# Editing a nanobody against a Sel1 repeat protein

The target is a Sel1 repeat family protein from Methanomassiliicoccales.

Target sequence: MPRIGDARSCIILGRMYWSGDGVPRDISFARALYYSAEISDDPSAVREMARMYEEGDCSTEDPVRARELMLRADELEIAALRKTERGKAAAE

Starting nanobody (both chains are numbered sequentially): EVQLVESGGGLVQAGESLRLSCAASGSTSSIILMGWYRQPPGKQREGVAAIIADRLIMYAESVKGRFAISKANAKNTVYLQMNSLRPEDTAVYYCKVLTETDPYWGQGTQVTVSS

The two are predicted to dock like this:
């Protein structure tokens, strides 16, 4: 049965398959792992993916995708701030 | 080159369950990810769940414990079992498939959860 993962695990494993670090190199699987990390609504994981695409770090350099992911991370952070502000207002 | 057929959406009451299906056909031997995204009214599309290479499953935090993704490999079909549905789960649900070369999206199926 498939194991349940998280965004950090997907990024780590993707980097291993991209580089062939401890596993046979598999770029297509690395790409799938990177795509699945965006399922997470963790802005820090999304920003890490953006940085990787911007720099070509264990990935093919892709500045357009990097920008798209950075905007997504900003949206996630704004949404988190709105929830925090609503929570504080409700508690007051 | 990959065709997707979605089904299973509908109108239900809060607390009820639905099961979505997405069957892939065509050049399916290169599929490496099958999953589900959703677009709530007035919001951007967000990821829900995905299966990668039959080895790894990812869920959005908001659906963990309530939704279950599974795949019938003989049929190249991915399912989303949605339990304990809430009004905030109301959205158009999209099947997504990633091949070695391209992403593919289904046409979407409406899920509406009334309180």
């Amino acid at each position: 049965m498939p194991r349940i993962g998280d965004a950090r695990s997907c990024i780590i494993l993707g980097r291993m398959y991209w580089s062939g670090d401890g596993v046979p190199r598999d770029i297509s699987f690395a790409r799938a792992l990177y795509y699945s990390a965006e399922i997470s609504d963790d802005p820090s994981a999304v920003r890490e993916m953006a940085r990787m695409y911007e720099e070509g770090d264990c990935s093919t350099e892709d500045p357009v995708r990097a920008r798209e992911l950075m905007l997504r991370a900003d949206e996630l952070e704004i949404a988190a701030l709105r929830k925090t502000e609503r929570g504080k207002a409700a508690a007051e | 080159e990959v065709q997707l057929v979605e089904s299973g959406g509908g109108l239900v009451q809060a607390g009820e369950s639905l099961r979505l299906s997405c069957a892939a056909s065509g050049s399916t031997s290169s599929i490496i990810l099958m999953g589900w995204y959703r677009q709530p009214p007035g919001k951007q599309r967000e990821g829900v769940a995905a299966i990668i290479a039959d080895r790894l499953i990812m869920y959005a935090e908001s659906v963990k414990g309530r939704f279950a993704i599974s795949k019938a490999n003989a049929k190249n079909t991915v399912y989303l079992q949605m339990n304990s549905l809430r009004p905030e789960d109301t959205a158009v649900y999209y099947c997504k498939v990633l091949t070695e070369t391209d992403p593919y999206w289904g046409q979407g199926t409406q899920v509406t959860v009334s309180s």

All structures and binding effects here are computed, not measured, and could be mistaken.

1. Q: The binder's Leu98, in CDR3, rests against the target's Ala32. After L98I, is the binder predicted to attach better than the starting design, our initial reference?

A: No, it is predicted to attach less well. The variant has no reliable placement on the target. Isoleucine branches closer to the backbone than leucine, which may spoil the fit.

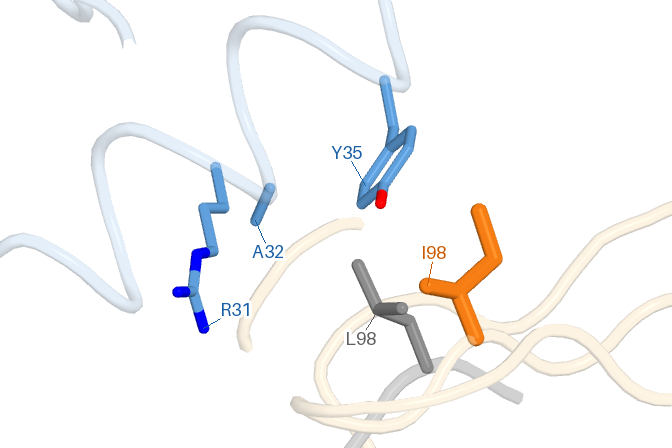
L98I, with the old side chain in gray, the new one in orange and target Arg31, Ala32 and Tyr35 in blue. In every panel, a dashed line is a polar contact in that particular model; the text goes by what most predictions agree on, which may be fewer bonds.

2. Q: In CDR2, Ala53 touches target Phe29 and Leu56 touches target Gly5. In CDR3, Glu100 lies against target Ser28, and its backbone hydrogen-bonds to target Arg31. Would A53Y, L56T and E100H together be expected to raise or lower binding?

A: Lower it, most likely, and by a lot. No dependable complex emerges, and the loss cannot be assigned to any one edit.

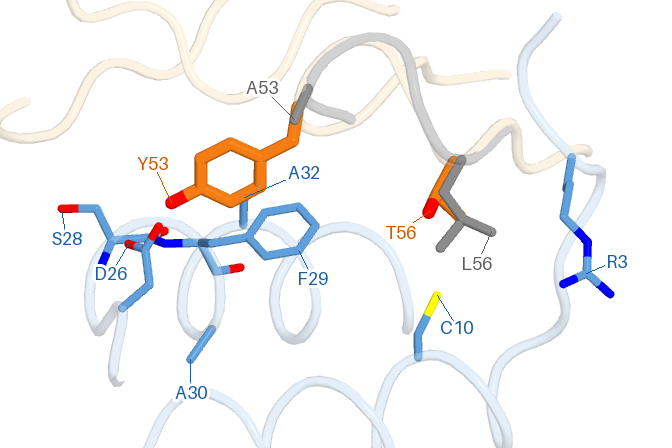
A53Y and L56T laid onto the reference's pose, near target Arg3, Cys10, Phe29 and Ala32.

3. Q: Met58, in CDR2, contacts the target's Gly5, Asp6, Cys10 and Ser36. Does M58N reduce the predicted affinity?

A: Yes, it reduces it, and the binding position becomes uncertain. Short, polar asparagine probably cannot span the space between the target's N-terminal loop and its helices as methionine does.

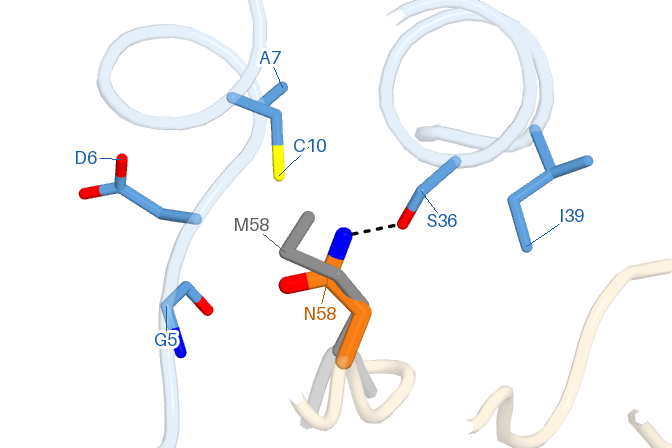
M58N with target Gly5, Asp6, Cys10 and Ser36.

4. Q: Leu56 lies against target Gly5. Is L56G a predicted gain, a loss or neutral for binding?

A: A predicted loss, with no trustworthy pose. Glycine removes the nonpolar side chain and may also loosen CDR2, whose neighboring residues form backbone hydrogen bonds with the target.

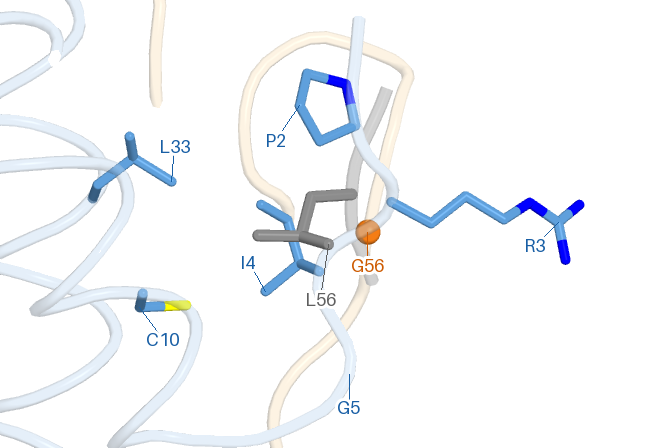
L56G with target Arg3, Gly5, Cys10 and Leu33.

5. Q: Asp54, in CDR2, only grazes target Pro2. After D54I, is the binder expected to attach better than before?

A: No, it is expected to attach less well, and its placement is unclear. So slight a contact does not explain this. Aspartate may support the loop's turn in a way that isoleucine cannot.

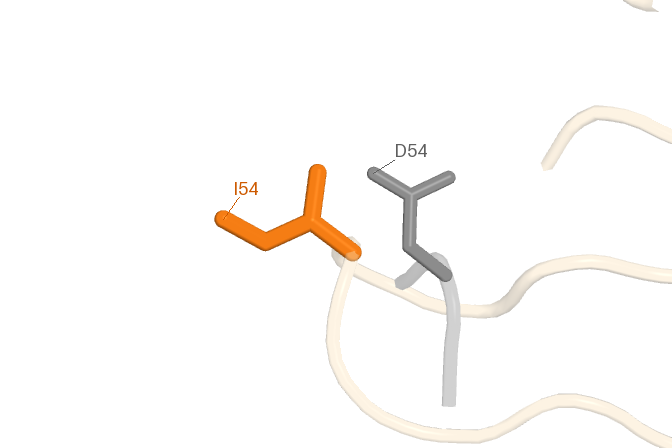
D54I, with no target residue close enough to be drawn.

6. Q: Asp54 skims target Pro2, Leu56 meets target Gly5, and Lys96 in CDR3 leans on target Tyr35. Relative to the reference, would D54I, L56T and K96R be expected to raise or lower binding?

A: Lower it sharply, most likely. No convincing pose is found. D54I is unfavorable alone, so it may contribute, but the effects of the other two cannot be separated.

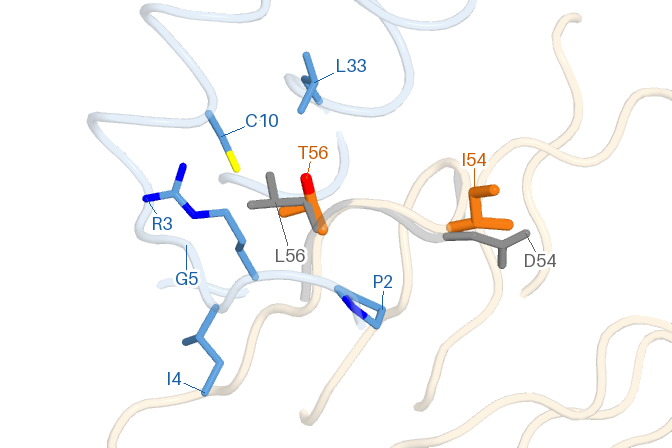
L56T and D54I laid onto the reference's pose, near target Pro2, Arg3, Gly5 and Cys10.

7. Q: L56F puts an aromatic ring where leucine meets target Gly5. Does it reduce the modelled affinity?

A: Yes, it reduces it, leaving the complex poorly defined. Since glycine also does worse, the site seems to need a side chain of leucine's size and shape.

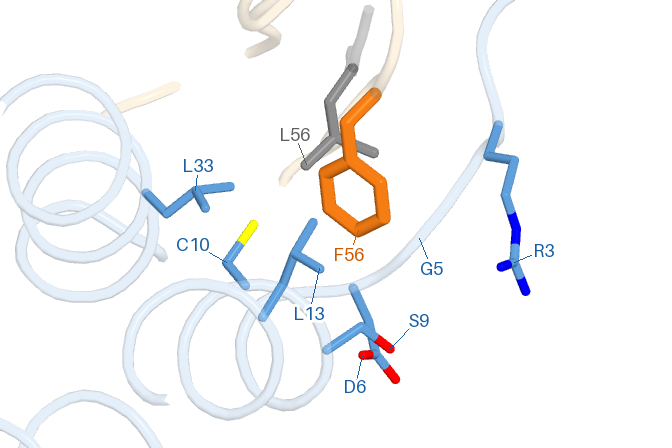
L56F with target Gly5, Cys10, Leu13 and Leu33.

8. Q: Arg55, in CDR2, shares a backbone-to-backbone hydrogen bond with target Arg3. Would you label R55Y a gain, a loss or neutral for predicted binding?

A: A large predicted gain, and this design becomes the reference. Tyr55 keeps the backbone bond and settles against target Phe29, which the binder's Ala53 no longer touches. The binder's Ile52 trades target Ser36 for target Leu33. An aromatic ring probably suits this nonpolar patch better than a charged arginine.

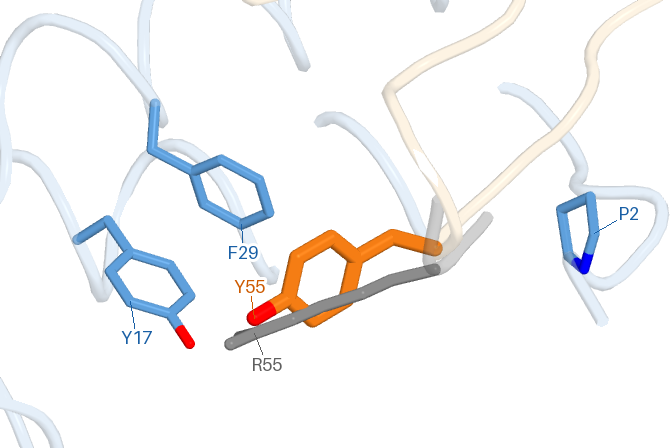
R55Y with target Pro2, Tyr17 and Phe29.

9. Q: In this reference, Leu98 touches target Arg31, Ala32 and Tyr35. After L98Y, is the binder predicted to attach better?

A: No, it is predicted to attach less well. Tyr98 keeps only the Tyr35 contact, and the binder's Lys96 loses its own contact with that residue, although Tyr55 gains target Leu13. In this setting the ring seems to give up leucine's fit without enough in return.

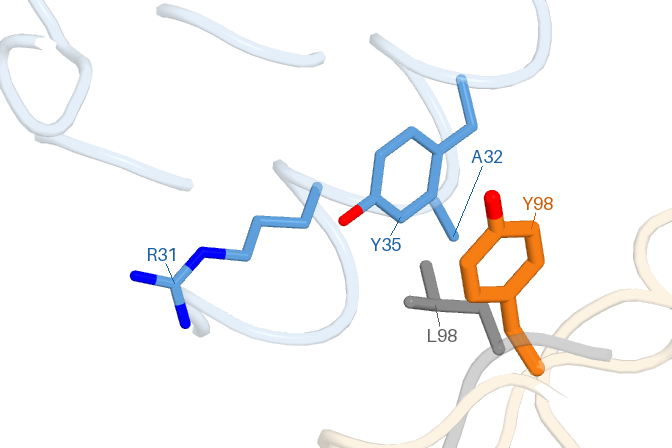
L98Y with target Arg31, Ala32 and Tyr35.

10. Q: Would L98F, replacing the same leucine against target Arg31, Ala32 and Tyr35, be expected to raise or lower binding?

A: Lower it greatly, most likely. Phe98 touches only Tyr35, Lys96 again leaves that residue, and Glu100 loses a backbone hydrogen bond to target Ser28. The ring may displace CDR3 while offering no polar group to compensate.

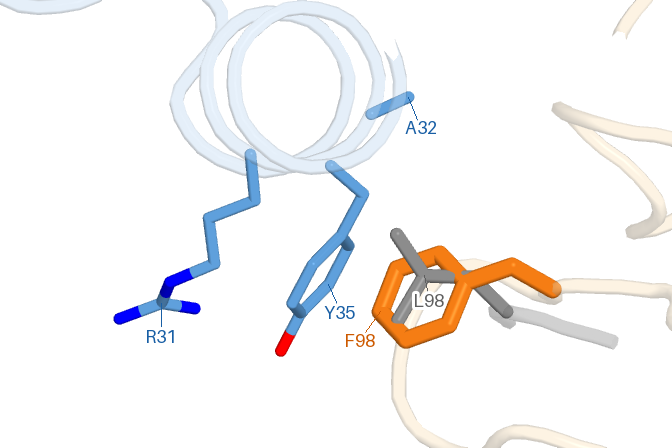
L98F with target Arg31, Ala32 and Tyr35.

11. Q: In CDR1, the binder's Ile32 contacts target Ser28 and Ala32, and its Leu33 contacts Ala32 too. In CDR2, Ile57 touches target Pro2 and pairs backbones with target Arg3 and Gly5. Do I32N, L33W and I57V reduce the predicted affinity?

A: No, they raise it, and all three enter the reference. Asn32 hydrogen-bonds to the backbone of Ser28. Trp33 covers target Ala32 and Tyr35 and hydrogen-bonds to target Ser36. Val57 keeps its predecessor's contacts and adds target Ile4. The binder's Tyr37, Ala50 and Met58 now reach target Ile39, while Met58 loses target Cys10, Tyr59 loses Ile4 and Leu98 loses Ala32. Broader coverage of the helix may explain the gain, but the credit belongs to the group.

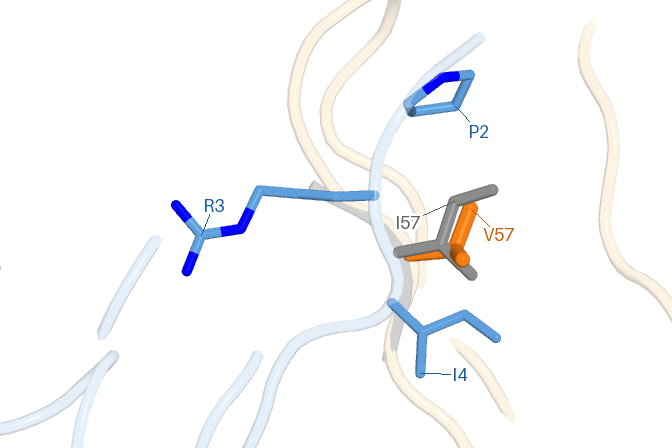
I57V with target Pro2, Arg3 and Ile4.

12. Q: Trp33 engages target Ala32, Tyr35 and Ser36, Leu56 sits against target Gly5 and Cys10, and Asp102 in CDR3 brushes target Arg31. Do W33V, L56N and D102E make a predicted gain, a loss or no difference?

A: A large predicted loss, without a credible pose. Shrinking residue 33 and making residue 56 polar could each weaken the packing, but their shares are unknown.

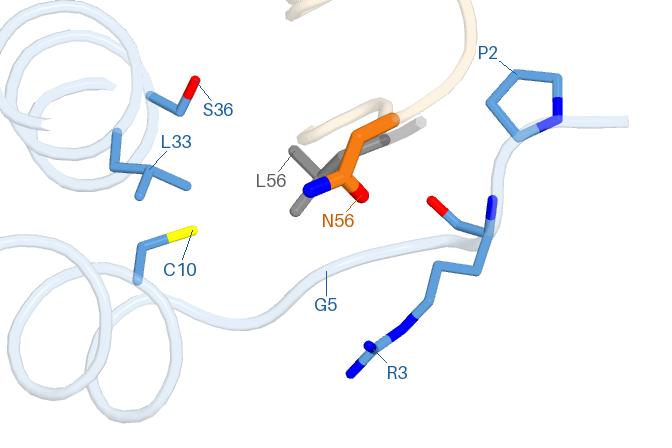
L56N laid onto the reference's pose, near target Gly5, Cys10, Leu33 and Ser36.

13. Q: L56E brings a negative charge to where leucine meets target Gly5 and Cys10. Is the binder expected to attach better afterward?

A: No, it is expected to attach far less well. Glu56 only skims target Arg3 and Ile4. Tyr55 and Val57 both lose their backbone bonds to Arg3, and Val57 leaves target Pro2, while Tyr55 picks up target Met1. The charge probably fits poorly in leucine's niche and disturbs the backbone pairing beside it.

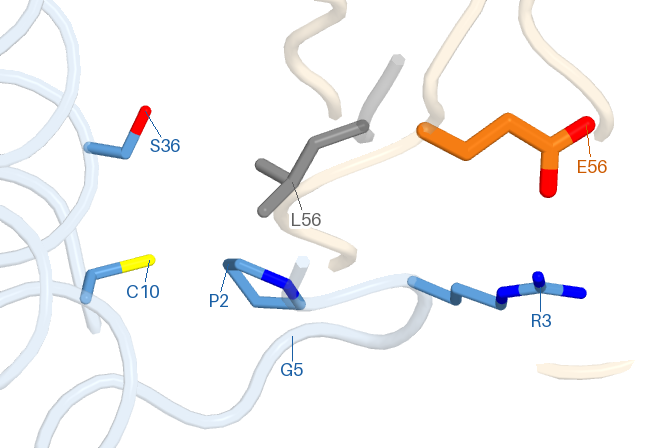
L56E with target Pro2, Arg3, Gly5 and Cys10.

14. Q: Trp33 lies on target Ala32 and Tyr35 and hydrogen-bonds to target Ser36. Relative to the reference, would W33F be expected to raise or lower binding?

A: Lower it, most likely. Phe33 touches all three residues but lacks the ring NH for the hydrogen bond. In CDR2, Ile52 loses target Leu33, Tyr55 loses target Phe29 and Leu56 loses target Cys10, although Met58 gains target Ala7. Tryptophan's size and hydrogen bond may together help seat the binder.

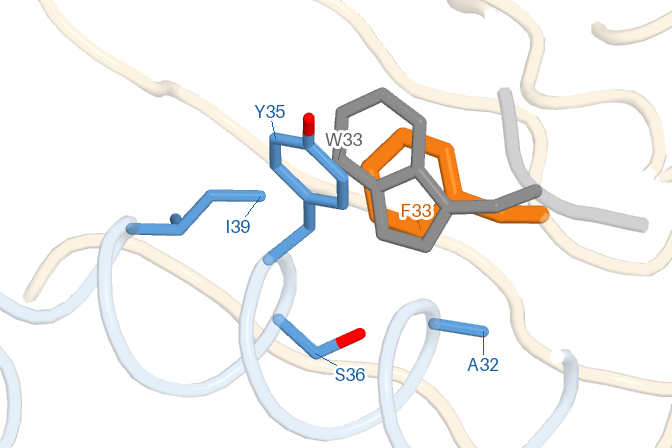
W33F with target Ala32, Tyr35, Ser36 and Ile39.

15. Q: Thr101, in CDR3, makes only glancing contact with target Arg31. Does T101Y reduce the computed affinity?

A: No, it leaves it about as is, and threonine stays. Tyr101 hydrogen-bonds to Arg31 through its backbone, so the ring itself appears to add little.

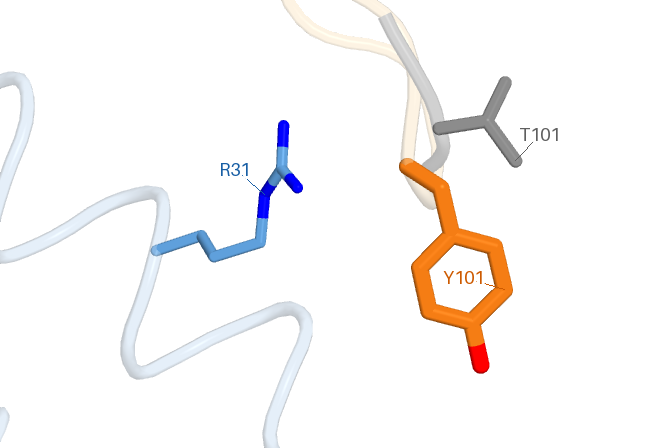
T101Y with target Arg31.

16. Q: T101R places a positive charge at that same light contact with target Arg31. Is it a predicted gain, a loss or neutral?

A: Neutral in the prediction, so the reference stands. Arg101 also just grazes Arg31. This side chain probably lies at the rim, with room to avoid a like charge.

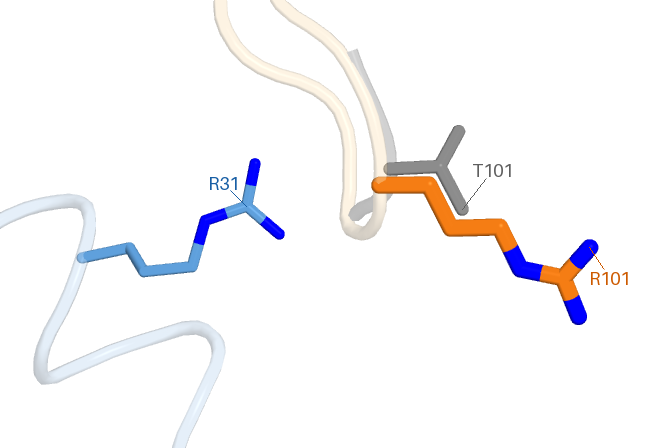
T101R with target Arg31.

17. Q: Met58 now contacts target Gly5, Asp6, Ser36 and Ile39. After M58A, is the binder predicted to attach better?

A: No, it is predicted to attach much less well, and no clear pose remains. As with asparagine, a shorter side chain likely leaves a gap between the target's loop and helix.

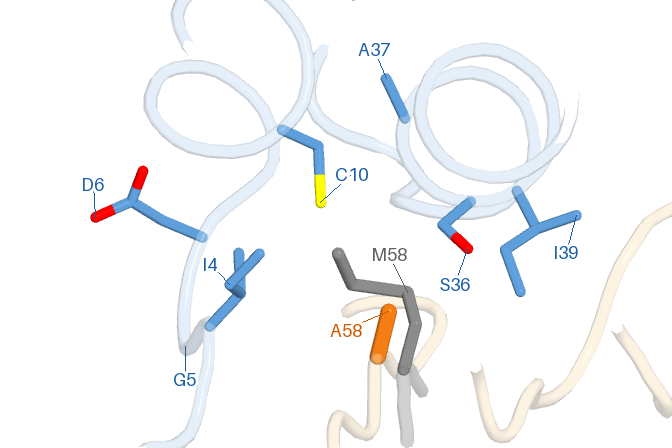
M58A with target Gly5, Asp6, Ser36 and Ile39.

18. Q: With Asn32, Trp33 and Val57 in the binder, Leu98 touches target Arg31 and Tyr35. Would L98Y be expected to raise or lower binding here?

A: Raise it, most likely, and the edit is kept. Tyr98 rests on Tyr35 and hydrogen-bonds to target Arg65. Trp33 gains target Ile39, Met58 trades target Gly5 for Ala7 and Ser40, and Lys96 leaves Tyr35. The same edit is unfavorable in design 9, where no Arg65 bond forms. The edits of design 11 may position the binder so that the hydroxyl can reach it.

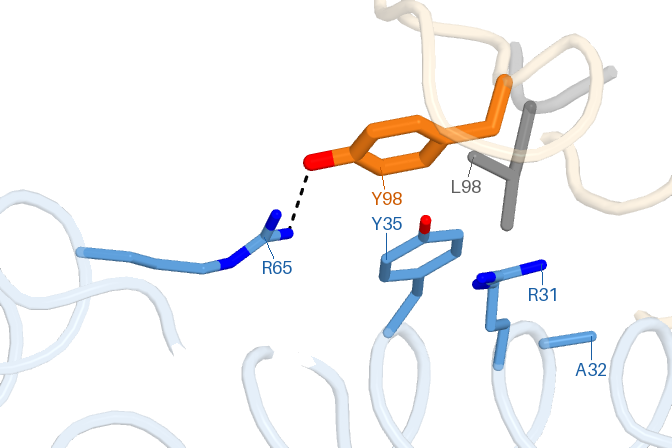
L98Y with target Arg31, Ala32, Tyr35 and Arg65.

Design 18 is the best overall. It carries I32N, L33W, R55Y, I57V and L98Y, has a confidently modelled interface, and is predicted to bind far better than the start.

Final sequence: EVQLVESGGGLVQAGESLRLSCAASGSTSSINWMGWYRQPPGKQREGVAAIIADYLVMYAESVKGRFAISKANAKNTVYLQMNSLRPEDTAVYYCKVYTETDPYWGQGTQVTVSS

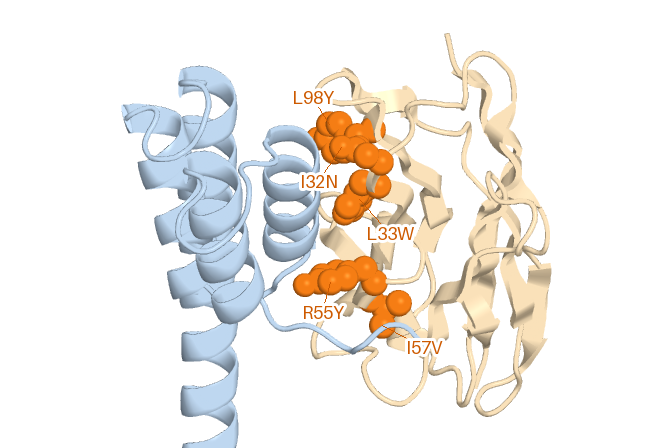
The final complex, with the target in pale blue, the binder in pale orange and the side chains that differ from the start as orange spheres.

Q: What do the predictions favor in a binder for this target?

A: They favor a CDR2 that pairs its backbone with target Arg3 and Gly5 through binder positions 55 and 57. Around that pairing they prefer tyrosine at 55, against target Leu13 and Phe29, leucine at 56, against Gly5 and Cys10, and a long, flexible methionine at 58, reaching from Asp6 to Ile39.

On the target helix from Ser28 to Ile39, they favor rings that can also hydrogen-bond. Binder Trp33 covers target Ala32, Tyr35 and Ile39 while bonding to Ser36. Binder Tyr98 links target Tyr35 and Arg65, but helps only once the edits at 32, 33 and 57 are present. Binder Asn32 bonds to the backbone of target Ser28 and Glu100 forms a salt bridge with target Arg31, though neither is tested alone. Position 101 tolerates quite different side chains.

The predictions argue against shortening Met58, putting glycine, phenylalanine or glutamate at 56, isoleucine at 54 or 98, and phenylalanine at 33 or 98. As position 98 shows, these preferences can depend on the rest of the binder.